# Mutations in an antibody Fv directed at a Planctomycetia thioredoxin

A glutamine on one strand of this thioredoxin from Planctomycetia is ringed by hydrogen bonds from the heavy chain of the starting antibody Fv. All effects described here come from predicted structures, not measurements, and real binding may differ.

Target sequence: MTRGPGTCPASLPRSASVESVPLSSSPANTQPTEADSGPALVYADDSNFDEVVLQAKGPVLVDFYADWCGPCQQLAPVLERVSQDLTEGRIVKVNVDQNPQLAARYNIQALPTLLVFVDGQVVQKAMGMQSEQEIRSLLQ

Starting Fv: VH: EVQLQQSGPELVKPGASVKISCKASGYTFTDHAMNWVKQSHGKNLEWIGLITTNKGTTRYNQKFKGKATLTVDKSSRTAYMELLSLTSEDSAVYYCARLGSVGSAMAVWGAGTTVTVSS VL: DIQMTQTTSSLSASLGDRVTISCRASQDIMDELHWYQQKPDGTVNLLIFYADELQSGVPSRFSGSGSGTDYSLTISNLEQEDIATYFCQQSLFFPWTFGGGTKLEIK

The predicted pose of the binder on its target:
Amino acid sequence: MTRGPGTCPASLPRSASVESVPLSSSPANTQPTEADSGPALVYADDSNFDEVVLQAKGPVLVDFYADWCGPCQQLAPVLERVSQDLTEGRIVKVNVDQNPQLAARYNIQALPTLLVFVDGQVVQKAMGMQSEQEIRSLLQ
Amino acid sequence: EVQLQQSGPELVKPGASVKISCKASGYTFTDHAMNWVKQSHGKNLEWIGLITTNKGTTRYNQKFKGKATLTVDKSSRTAYMELLSLTSEDSAVYYCARLGSVGSAMAVWGAGTTVTVSS
Amino acid sequence: DIQMTQTTSSLSASLGDRVTISCRASQDIMDELHWYQQKPDGTVNLLIFYADELQSGVPSRFSGSGSGTDYSLTISNLEQEDIATYFCQQSLFFPWTFGGGTKLEIK
């Protein structure tokens, strides 16, 4: 079993709910409409990942998350605070339920997973809940 | 098969410099950063730094700034480390290493290059 | 810098034994702890990453455990090929740092 401080499996096991649910609607992903004023916090999907992560200048911390994941929910305000005073770099969030191909590309098996990109190359990875100090260390 | 092939042993005099190489094969060289590690006295491992292989952006352990210079040559799929102003303390085995394909730990290591600084 | 300590520098055990190698970090490293095996010829292999995940191709007799500041590598059925020096490494804080190594010998 996947162990790590404050992690979820990358997908929610359906055995915790025995309901058979017909498809009646797709969940809407409500994302913030704008990034903070500094080097931004942005949301990425398949259509913009290359631009905002792979081609970005400076380090990019990518948070792979899901809305149902408690540690991910706890991490979100920490990332918001760090993003507000970054002097270089960027924080990018990727919802794994809405972006299964990105999650598969980077073999995301636990949430949250944090990948640090420099020049489009992964240079560091961390998993699970991280403190503000730990997040700032990943962006150095 | 992913492989990192390092240049052969170097015997050098104090005060000189040496440049060692790490040639990659079996993967797209420009997709993965290269790390360098020093092993002193067959025991102590120290991370020297890393270089991105597409644009050459470096991150150094502060201890090695001014001692080591990392470069890459994309056309030959080779990463280089130059060691400057050699002293006996620089005698060590030097490894190049690459992270696993999704940023896991250093999954691929070269065989090491022995540098011996002797008068 | 994060100090990584392997208090046992050398360890002797018999074939078939269960062996545990310890590593301690000077502060919480949040499971960003990796184990490497260095064979006598100098070859270095990754064994365990993120405290307890087994690298592809590594025998299942190797396992990792621990959290916070205290971590362990266990070999559950020691074989001759396990003669090596074992290093832990943290990757949460730059510079990345290694333990001093534990040399394993078969008696």
């Amino acid at each position: 079993m996947t162990r790590g401080p404050g992690t979820c499996p990358a997908s929610l096991p359906r055995s915790a709910s025995v309901e058979s649910v017909p498809l009646s609607s797709s969940p809407a992903n409500t994302q913030p409409t704008e990034a903070d004023s500094g080097p931004a916090l942005v949301y990425a999907d398949d259509s913009n990942f290359d631009e905002v992560v792979l081609q970005a200048k400076g380090p990019v911390l990518v948070d792979f998350y899901a809305d149902w994941c408690g540690p991910c929910q706890q991490l979100a305000p920490v990332l918001e605070r760090v993003s507000q005073d970054l002097t270089e770099g960027r924080i990018v969030k990727v919802n794994v339920d809405q972006n299964p191909q990105l999650a598969a590309r980077y073999n995301i098996q636990a949430l949250p997973t944090l990948l640090v990109f420099v020049d489009g190359q992964v240079v560091q990875k961390a998993m699970g809940m991280q403190s503000e100090q730990e997040i700032r260390s990943l962006l150095q | 098969e992913v492989q990192l092939q390092q240049s052969g042993p170097e015997l050098v005099k104090p005060g000189a410099s040496v440049k060692i190489s790490c040639k990659a094969s079996g993967y797209t060289f420009t997709d993965h950063a290269m790390n360098w590690v020093k092993q002193s006295h067959g025991k102590n491992l120290e991370w020297i730094g890393l270089i991105t292989t597409n644009k050459g952006t470096t991150r150094y352990n502060q201890k090695f700034k001014g001692k080591a210079t990392l470069t890459v040559d994309k056309s030959s799929r080779t990463a280089y480390m130059e060691l400057l102003s050699l002293t006996s303390e620089d005698s060590a085995v030097y490894y190049c290493a690459r992270l696993g394909s999704v940023g896991s730990a250093m999954a691929v290591w070269g065989a090491g290059t022995t540098v011996t600084v002797s008068s | 810098d994060i100090q990584m300590t392997q208090t046992t520098s050398s360890l002797s055990a018999s074939l078939g034994d269960r062996v545990t190698i310890s590593c301690r970090a000077s502060q919480d490293i949040m499971d960003e702890l990796h184990w490497y095996q260095q064979k006598p010829d100098g070859t270095v292999n990754l064994l365990i990453f993120y405290a307890d995940e087994l690298q592809s191709g590594v025998p299942s007799r190797f396992s990792g455990s621990g959290s916070g500041t205290d971590y362990s590598l266990t070999i559950s059925n020691l074989e001759q090929e396990d003669i090596a020096t074992y290093f832990c490494q943290q990757s949460l804080f730059f510079p990345w740092t290694f333990g001093g190594g534990t040399k394993l010998e078969i008696k």

Numbering is sequential along each chain. Binder residues are marked heavy or light, and unmarked residues belong to the target.

The glutamine is Gln121. The heavy chain also covers nearby Val118, Asp119 and Val123, while the light chain follows the strand from Gln124 to Met127 and reaches the helix bearing Glu134. Each round is compared with the parent, the leading design at that point.

## Round 1: light aspartate 28 to asparagine and leucine 92 to phenylalanine

Computed binding goes down. Light Phe92 lies against Gln130 and Glu134 but lacks the backbone hydrogen bonds that leucine makes to Gln124 and Ser137, perhaps because the ring shifts the loop. Light Asn28 loses a marginal contact with Glu134. The parent is kept.

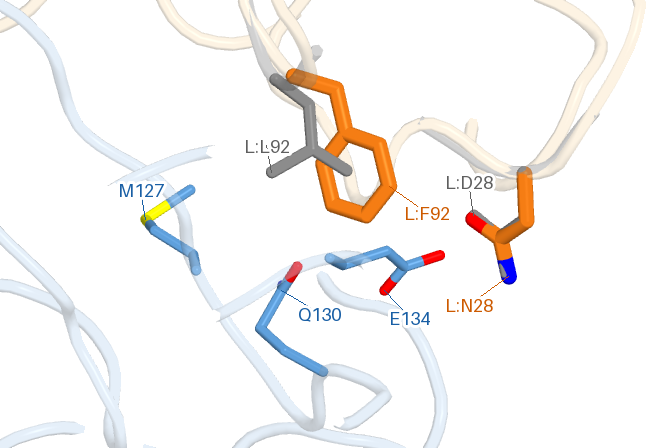
Light leucine 92 to phenylalanine and aspartate 28 to asparagine near Gln130 and Glu134, with the old binder laid onto the new pose (old side chains gray, new orange, target blue). Only one of the repeated predictions is pictured each time, with dashes for its possible hydrogen bonds; a bond that most other predictions lack is treated as absent in the text.

## Round 2: heavy leucine 99 to isoleucine, light aspartate 31 to glycine

The pair lowers computed binding and is discarded. Heavy Ile99 meets Val123 as leucine does, but light Gly31 gives up Pro5, and light Trp96 no longer rests on Gln124. Either altered branching or a more flexible loop could be responsible.

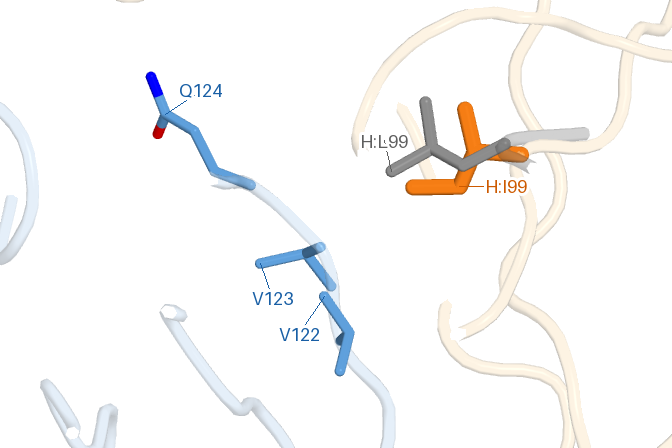
Heavy leucine 99 to isoleucine beside Val122, Val123 and Gln124.

## Round 3: light methionine 30 to serine and aspartate 31 to asparagine

Computed binding goes up, and this variant becomes the parent. Light Met30 leans on Pro5 and Glu134, whereas serine hydrogen-bonds to Glu134, plausibly a better match for a carboxylate. Light Asn31 loses the Pro5 contact but removes a negative charge. Their contributions cannot be separated.

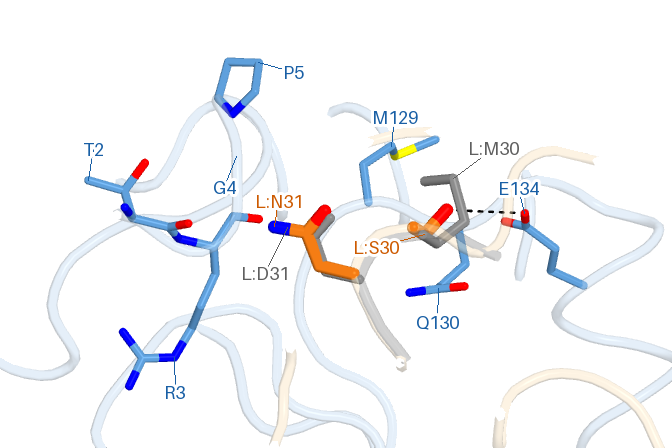
Light methionine 30 to serine and aspartate 31 to asparagine, with Pro5 and Glu134.

## Round 4: heavy threonine 53 to arginine, light phenylalanine 94 to threonine

Here computed binding goes down sharply, and no reliable complex is predicted. In the parent, which is retained, heavy Thr53 hydrogen-bonds to Gln121 through backbone and side chain, and light Phe94 covers Gln124. Arginine may be too long for the close fit around Gln121.

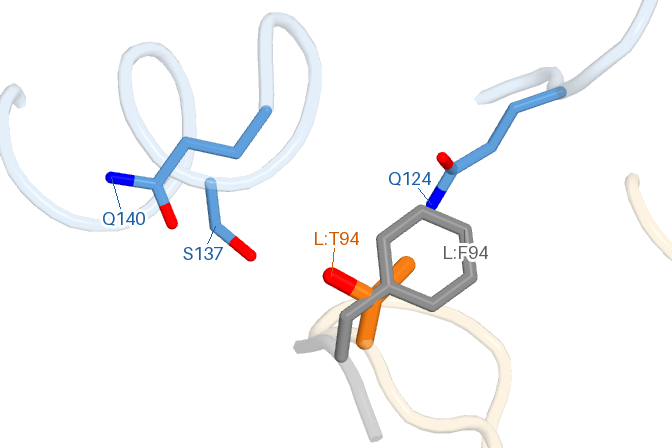
Light phenylalanine 94 to threonine near Gln124, Ser137 and Gln140.

## Round 5: heavy threonine 30 to glutamine, light phenylalanine 93 to glutamine

These mutations reduce computed binding and are dropped. Heavy Gln30 preserves the backbone bond to Gln121. Light Gln93 only grazes Gln124 and Ser137, where phenylalanine lies against Glu134 and Ser137, suggesting that the helix prefers nonpolar cover here. At Lys125, heavy Ser101 gains a backbone bond while light Tyr50 loses its packing.

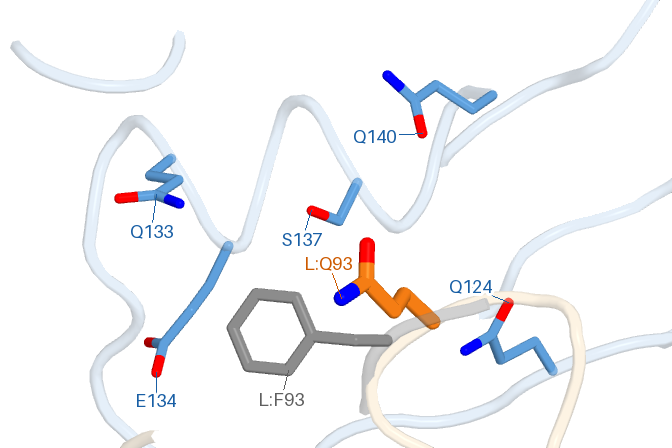
Light phenylalanine 93 to glutamine beside Gln124, Glu134 and Ser137.

## Round 6: heavy threonine 57 to tyrosine, light glutamate 32 to tryptophan

A large fall in computed binding follows, with the placement of the Fv left uncertain. The parent stands, its heavy Thr57 touching Val118 and bonding to Asp119, and its light Glu32 touching Ala126 and bonding to the Met127 backbone. Either aromatic ring could crowd out these polar contacts.

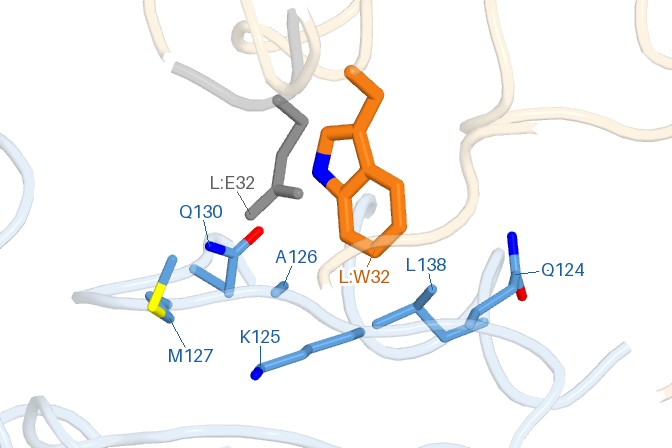
Light glutamate 32 to tryptophan near Ala126, Met127 and Gln130.

## Round 7: heavy asparagine 54 to valine, light glutamate 32 to aspartate

Computed binding is about level, so the parent stays. Heavy Val54 still touches Gln121 but cannot make asparagine's hydrogen bonds to it or to the Asp119 backbone. The shorter light Asp32 loses the Met127 bond, and heavy Ala33 loses its bond to Gln121. These bonds may be dispensable, or offset by a new contact between heavy Val102 and Leu115.

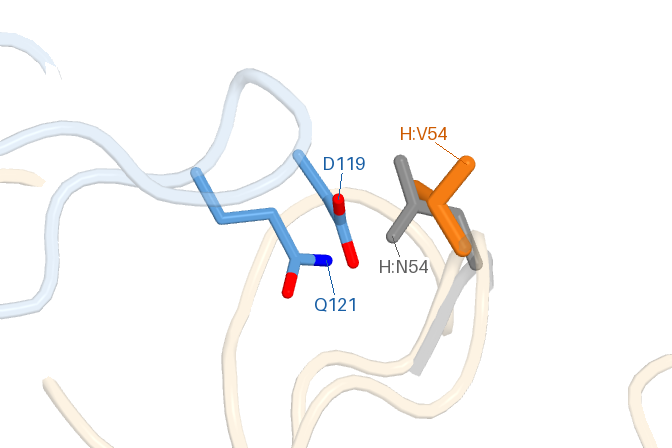
Heavy asparagine 54 to valine beside Asp119 and Gln121.

## Round 8: heavy histidine 32 to phenylalanine, light asparagine 31 to lysine and glutamate 32 to glutamine

The three leave computed binding essentially unchanged and are not adopted. Light Gln32 reproduces glutamate's contacts with Ala126 and the Met127 backbone, so these apparently need no charge. Heavy Phe32, like histidine, only skims Gln121, and light Lys31 merely brushes Gly4.

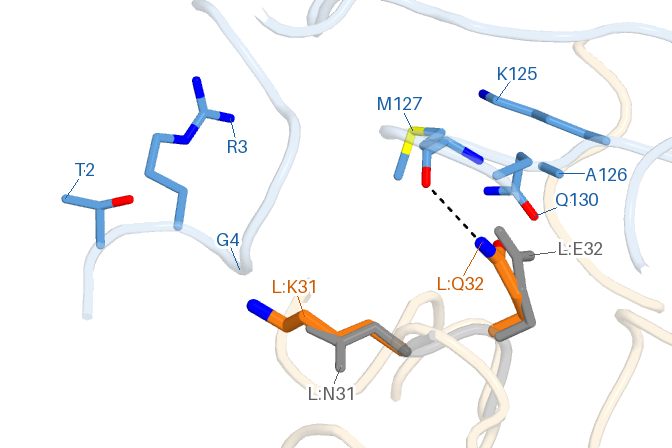
Light glutamate 32 to glutamine and asparagine 31 to lysine, with Gly4, Ala126 and Met127.

## Round 9: heavy asparagine 54 to glycine and lysine 55 to tyrosine, light phenylalanine 93 to tyrosine

Computed binding goes down steeply, and the parent is kept. Heavy Gly54 loses asparagine's hydrogen bonds and nearly all contact with Gln121. Heavy Tyr55 still meets Asp119, and light Tyr93 still meets Glu134 and Ser137. Because round 7 tolerates losing the same bonds, the contacts do not fully explain this drop.

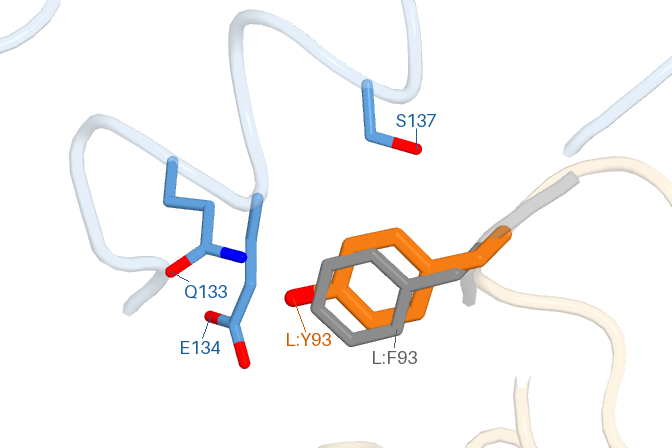
Light phenylalanine 93 to tyrosine against Gln133, Glu134 and Ser137.

## Round 10: heavy asparagine 54 to serine and lysine 55 to glycine

There is little change in computed binding, and no change of parent. Heavy Ser54 keeps the bond to the Asp119 backbone and touches Gln121 without bonding to it. Heavy Gly55 all but leaves Asp119, implying that the lysine contributes little.

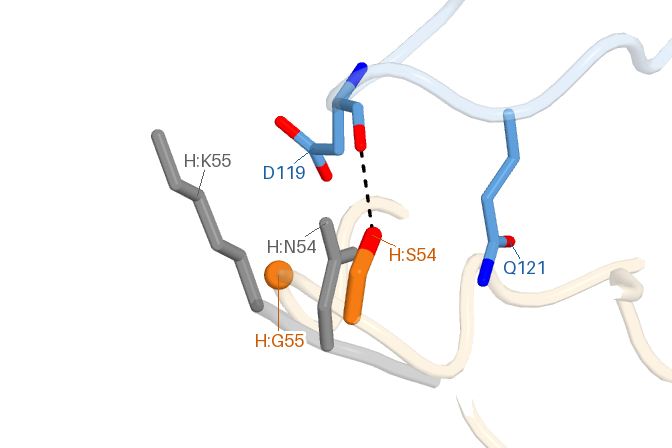
Heavy asparagine 54 to serine and lysine 55 to glycine beside Asp119 and Gln121.

## Round 11: heavy threonine 53 to lysine, light glutamate 53 to threonine

This pair sends computed binding far down, yields no dependable pose and is set aside. As in round 4, a long cation replaces the heavy Thr53 hydroxyl that bonds to Gln121. Light Thr53 also cannot form glutamate's salt bridge with Arg3, so the cause may lie in either chain.

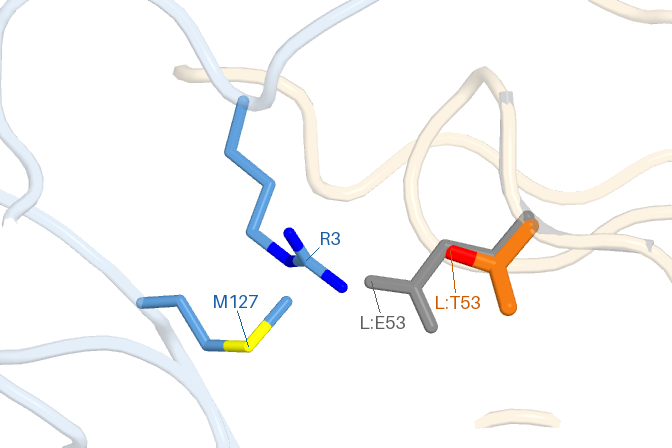
Light glutamate 53 to threonine near Arg3 and Met127, with the variant laid onto the parent's pose.

## Round 12: light aspartate 52 to histidine and leucine 92 to serine

With these mutations computed binding goes up, and both are carried forward. Light Ser92 trades leucine's backbone bonds to Gln124 and Ser137 for a hydrogen bond to Glu134, again pairing a hydroxyl with this carboxylate. Light Phe94 leaves Gln124 and bonds to Ser137 through its backbone, while light Glu32 gains a bond to Gln130. Light His52 loses a faint contact with Arg3, making serine the likelier contributor.

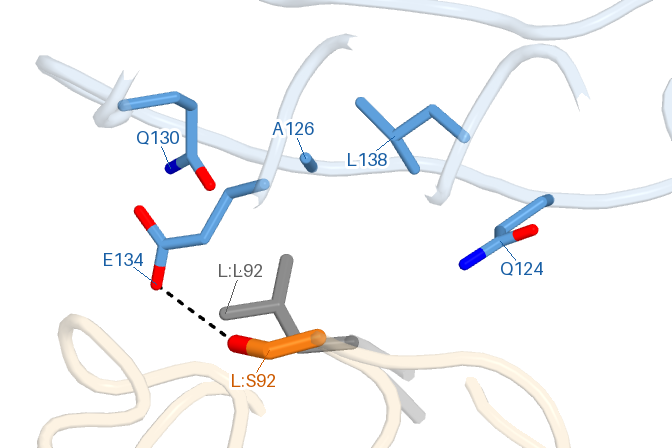
Light leucine 92 to serine among Gln124, Gln130 and Glu134.

## Round 13: heavy threonine 53 to serine and threonine 57 to isoleucine, light isoleucine 29 to leucine

Computed binding drops heavily, leaving the parent in place. Heavy Ser53 preserves the bonds to Gln121, but heavy Ile57 touches Val118 without bonding to Asp119. Heavy Asn54 lets go of Gln121, and the backbone of heavy Asn54 and Lys55 now bonds to Asp119. Light Leu29 loses a slight Glu134 contact. The missing hydroxyl at heavy 57 may be what rearranges the loop.

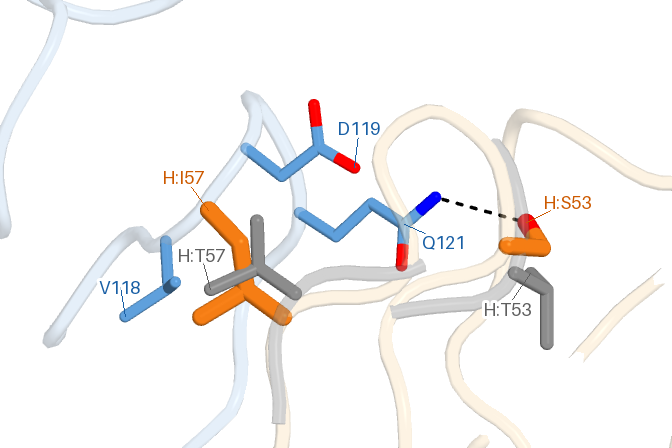
Heavy threonine 57 to isoleucine and threonine 53 to serine, with Val118, Asp119 and Gln121.

## Round 14: light glutamate 32 to glutamine, phenylalanine 93 to leucine and phenylalanine 94 to aspartate

Together these raise computed binding and give a new parent. Light Gln32 holds Ala126 and Met127 but loses the Gln130 bond. Light Leu93 covers Gln133 and Glu134 as phenylalanine does, and light Asp94 keeps the backbone bond to Ser137 while releasing Gln140. No contact is gained, so the improvement has no evident explanation.

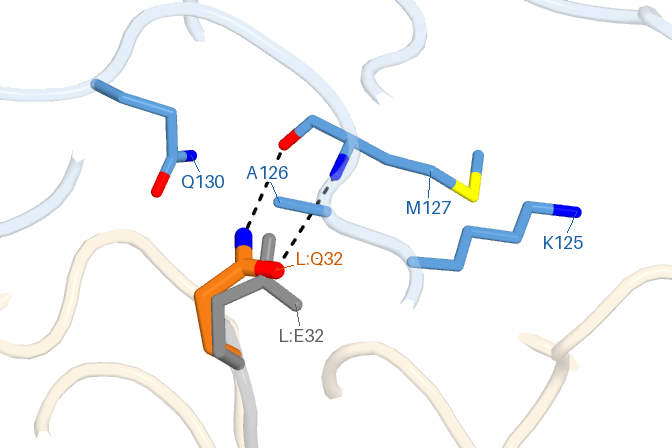
Light glutamate 32 to glutamine beside Ala126, Met127 and Gln130.

## Round 15: heavy arginine 59 to tyrosine and serine 104 to arginine, light serine 30 to threonine

Computed binding goes down markedly, no trustworthy complex emerges, and the parent remains. Tyrosine probably cannot replace the bonds from heavy Arg59 to the backbone of Leu138 and Gln140. Heavy Arg104 would put a positive charge near Lys125, which serine only grazes, and light Thr30 adds a methyl beside the Glu134 bond. Any could contribute.

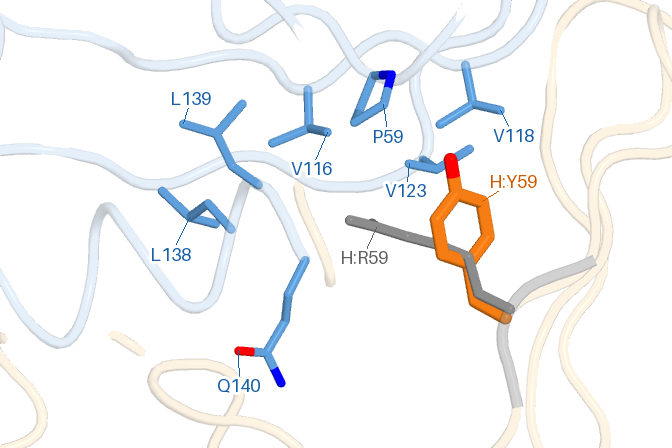
Heavy arginine 59 to tyrosine near Leu138 and Gln140, with the variant laid onto the parent's pose.

## The final design

The best design is that of round 14, which also carries the mutations of rounds 3 and 12, all in the light chain. Its interface is confidently modelled, and its computed binding is far above that of the start.

Final Fv: VH: EVQLQQSGPELVKPGASVKISCKASGYTFTDHAMNWVKQSHGKNLEWIGLITTNKGTTRYNQKFKGKATLTVDKSSRTAYMELLSLTSEDSAVYYCARLGSVGSAMAVWGAGTTVTVSS VL: DIQMTQTTSSLSASLGDRVTISCRASQDISNQLHWYQQKPDGTVNLLIFYAHELQSGVPSRFSGSGSGTDYSLTISNLEQEDIATYFCQQSSLDPWTFGGGTKLEIK

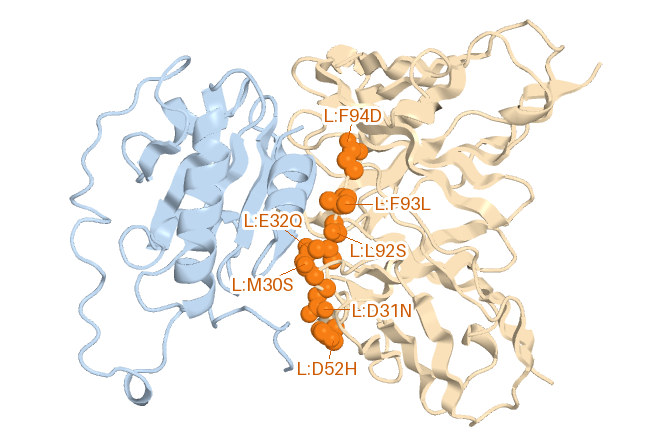
The whole final complex, with the target pale blue, the binder pale orange and side chains differing from the start as orange spheres.

## What the target wants from a binder

Every round combines mutations, so single-position preferences are inferences. Around Asp119 and Gln121, the predictions favor threonines at heavy 52, 53 and 57, whose compact side chains supply hydrogen bonds. Heavy 54 and 55 appear more tolerant. Heavy Leu50 and Leu99 cover Val123, and heavy Arg59 reaches the backbone at the target's C-terminus.

Along the strand, light Ser91 and Trp96 hold Gln124, while light Tyr50 and a glutamine or glutamate at light 32 bond to the backbone of Lys125 and Met127. At the helix, the predictions favor serines at light 30 and 92 for Glu134, a nonpolar residue such as leucine at light 93, and a backbone bond from light 94 to Ser137.

They disfavor designs with long cations at heavy 53, tyrosine or isoleucine at heavy 57, tyrosine at heavy 59, or large aromatic rings at light 32 and 92.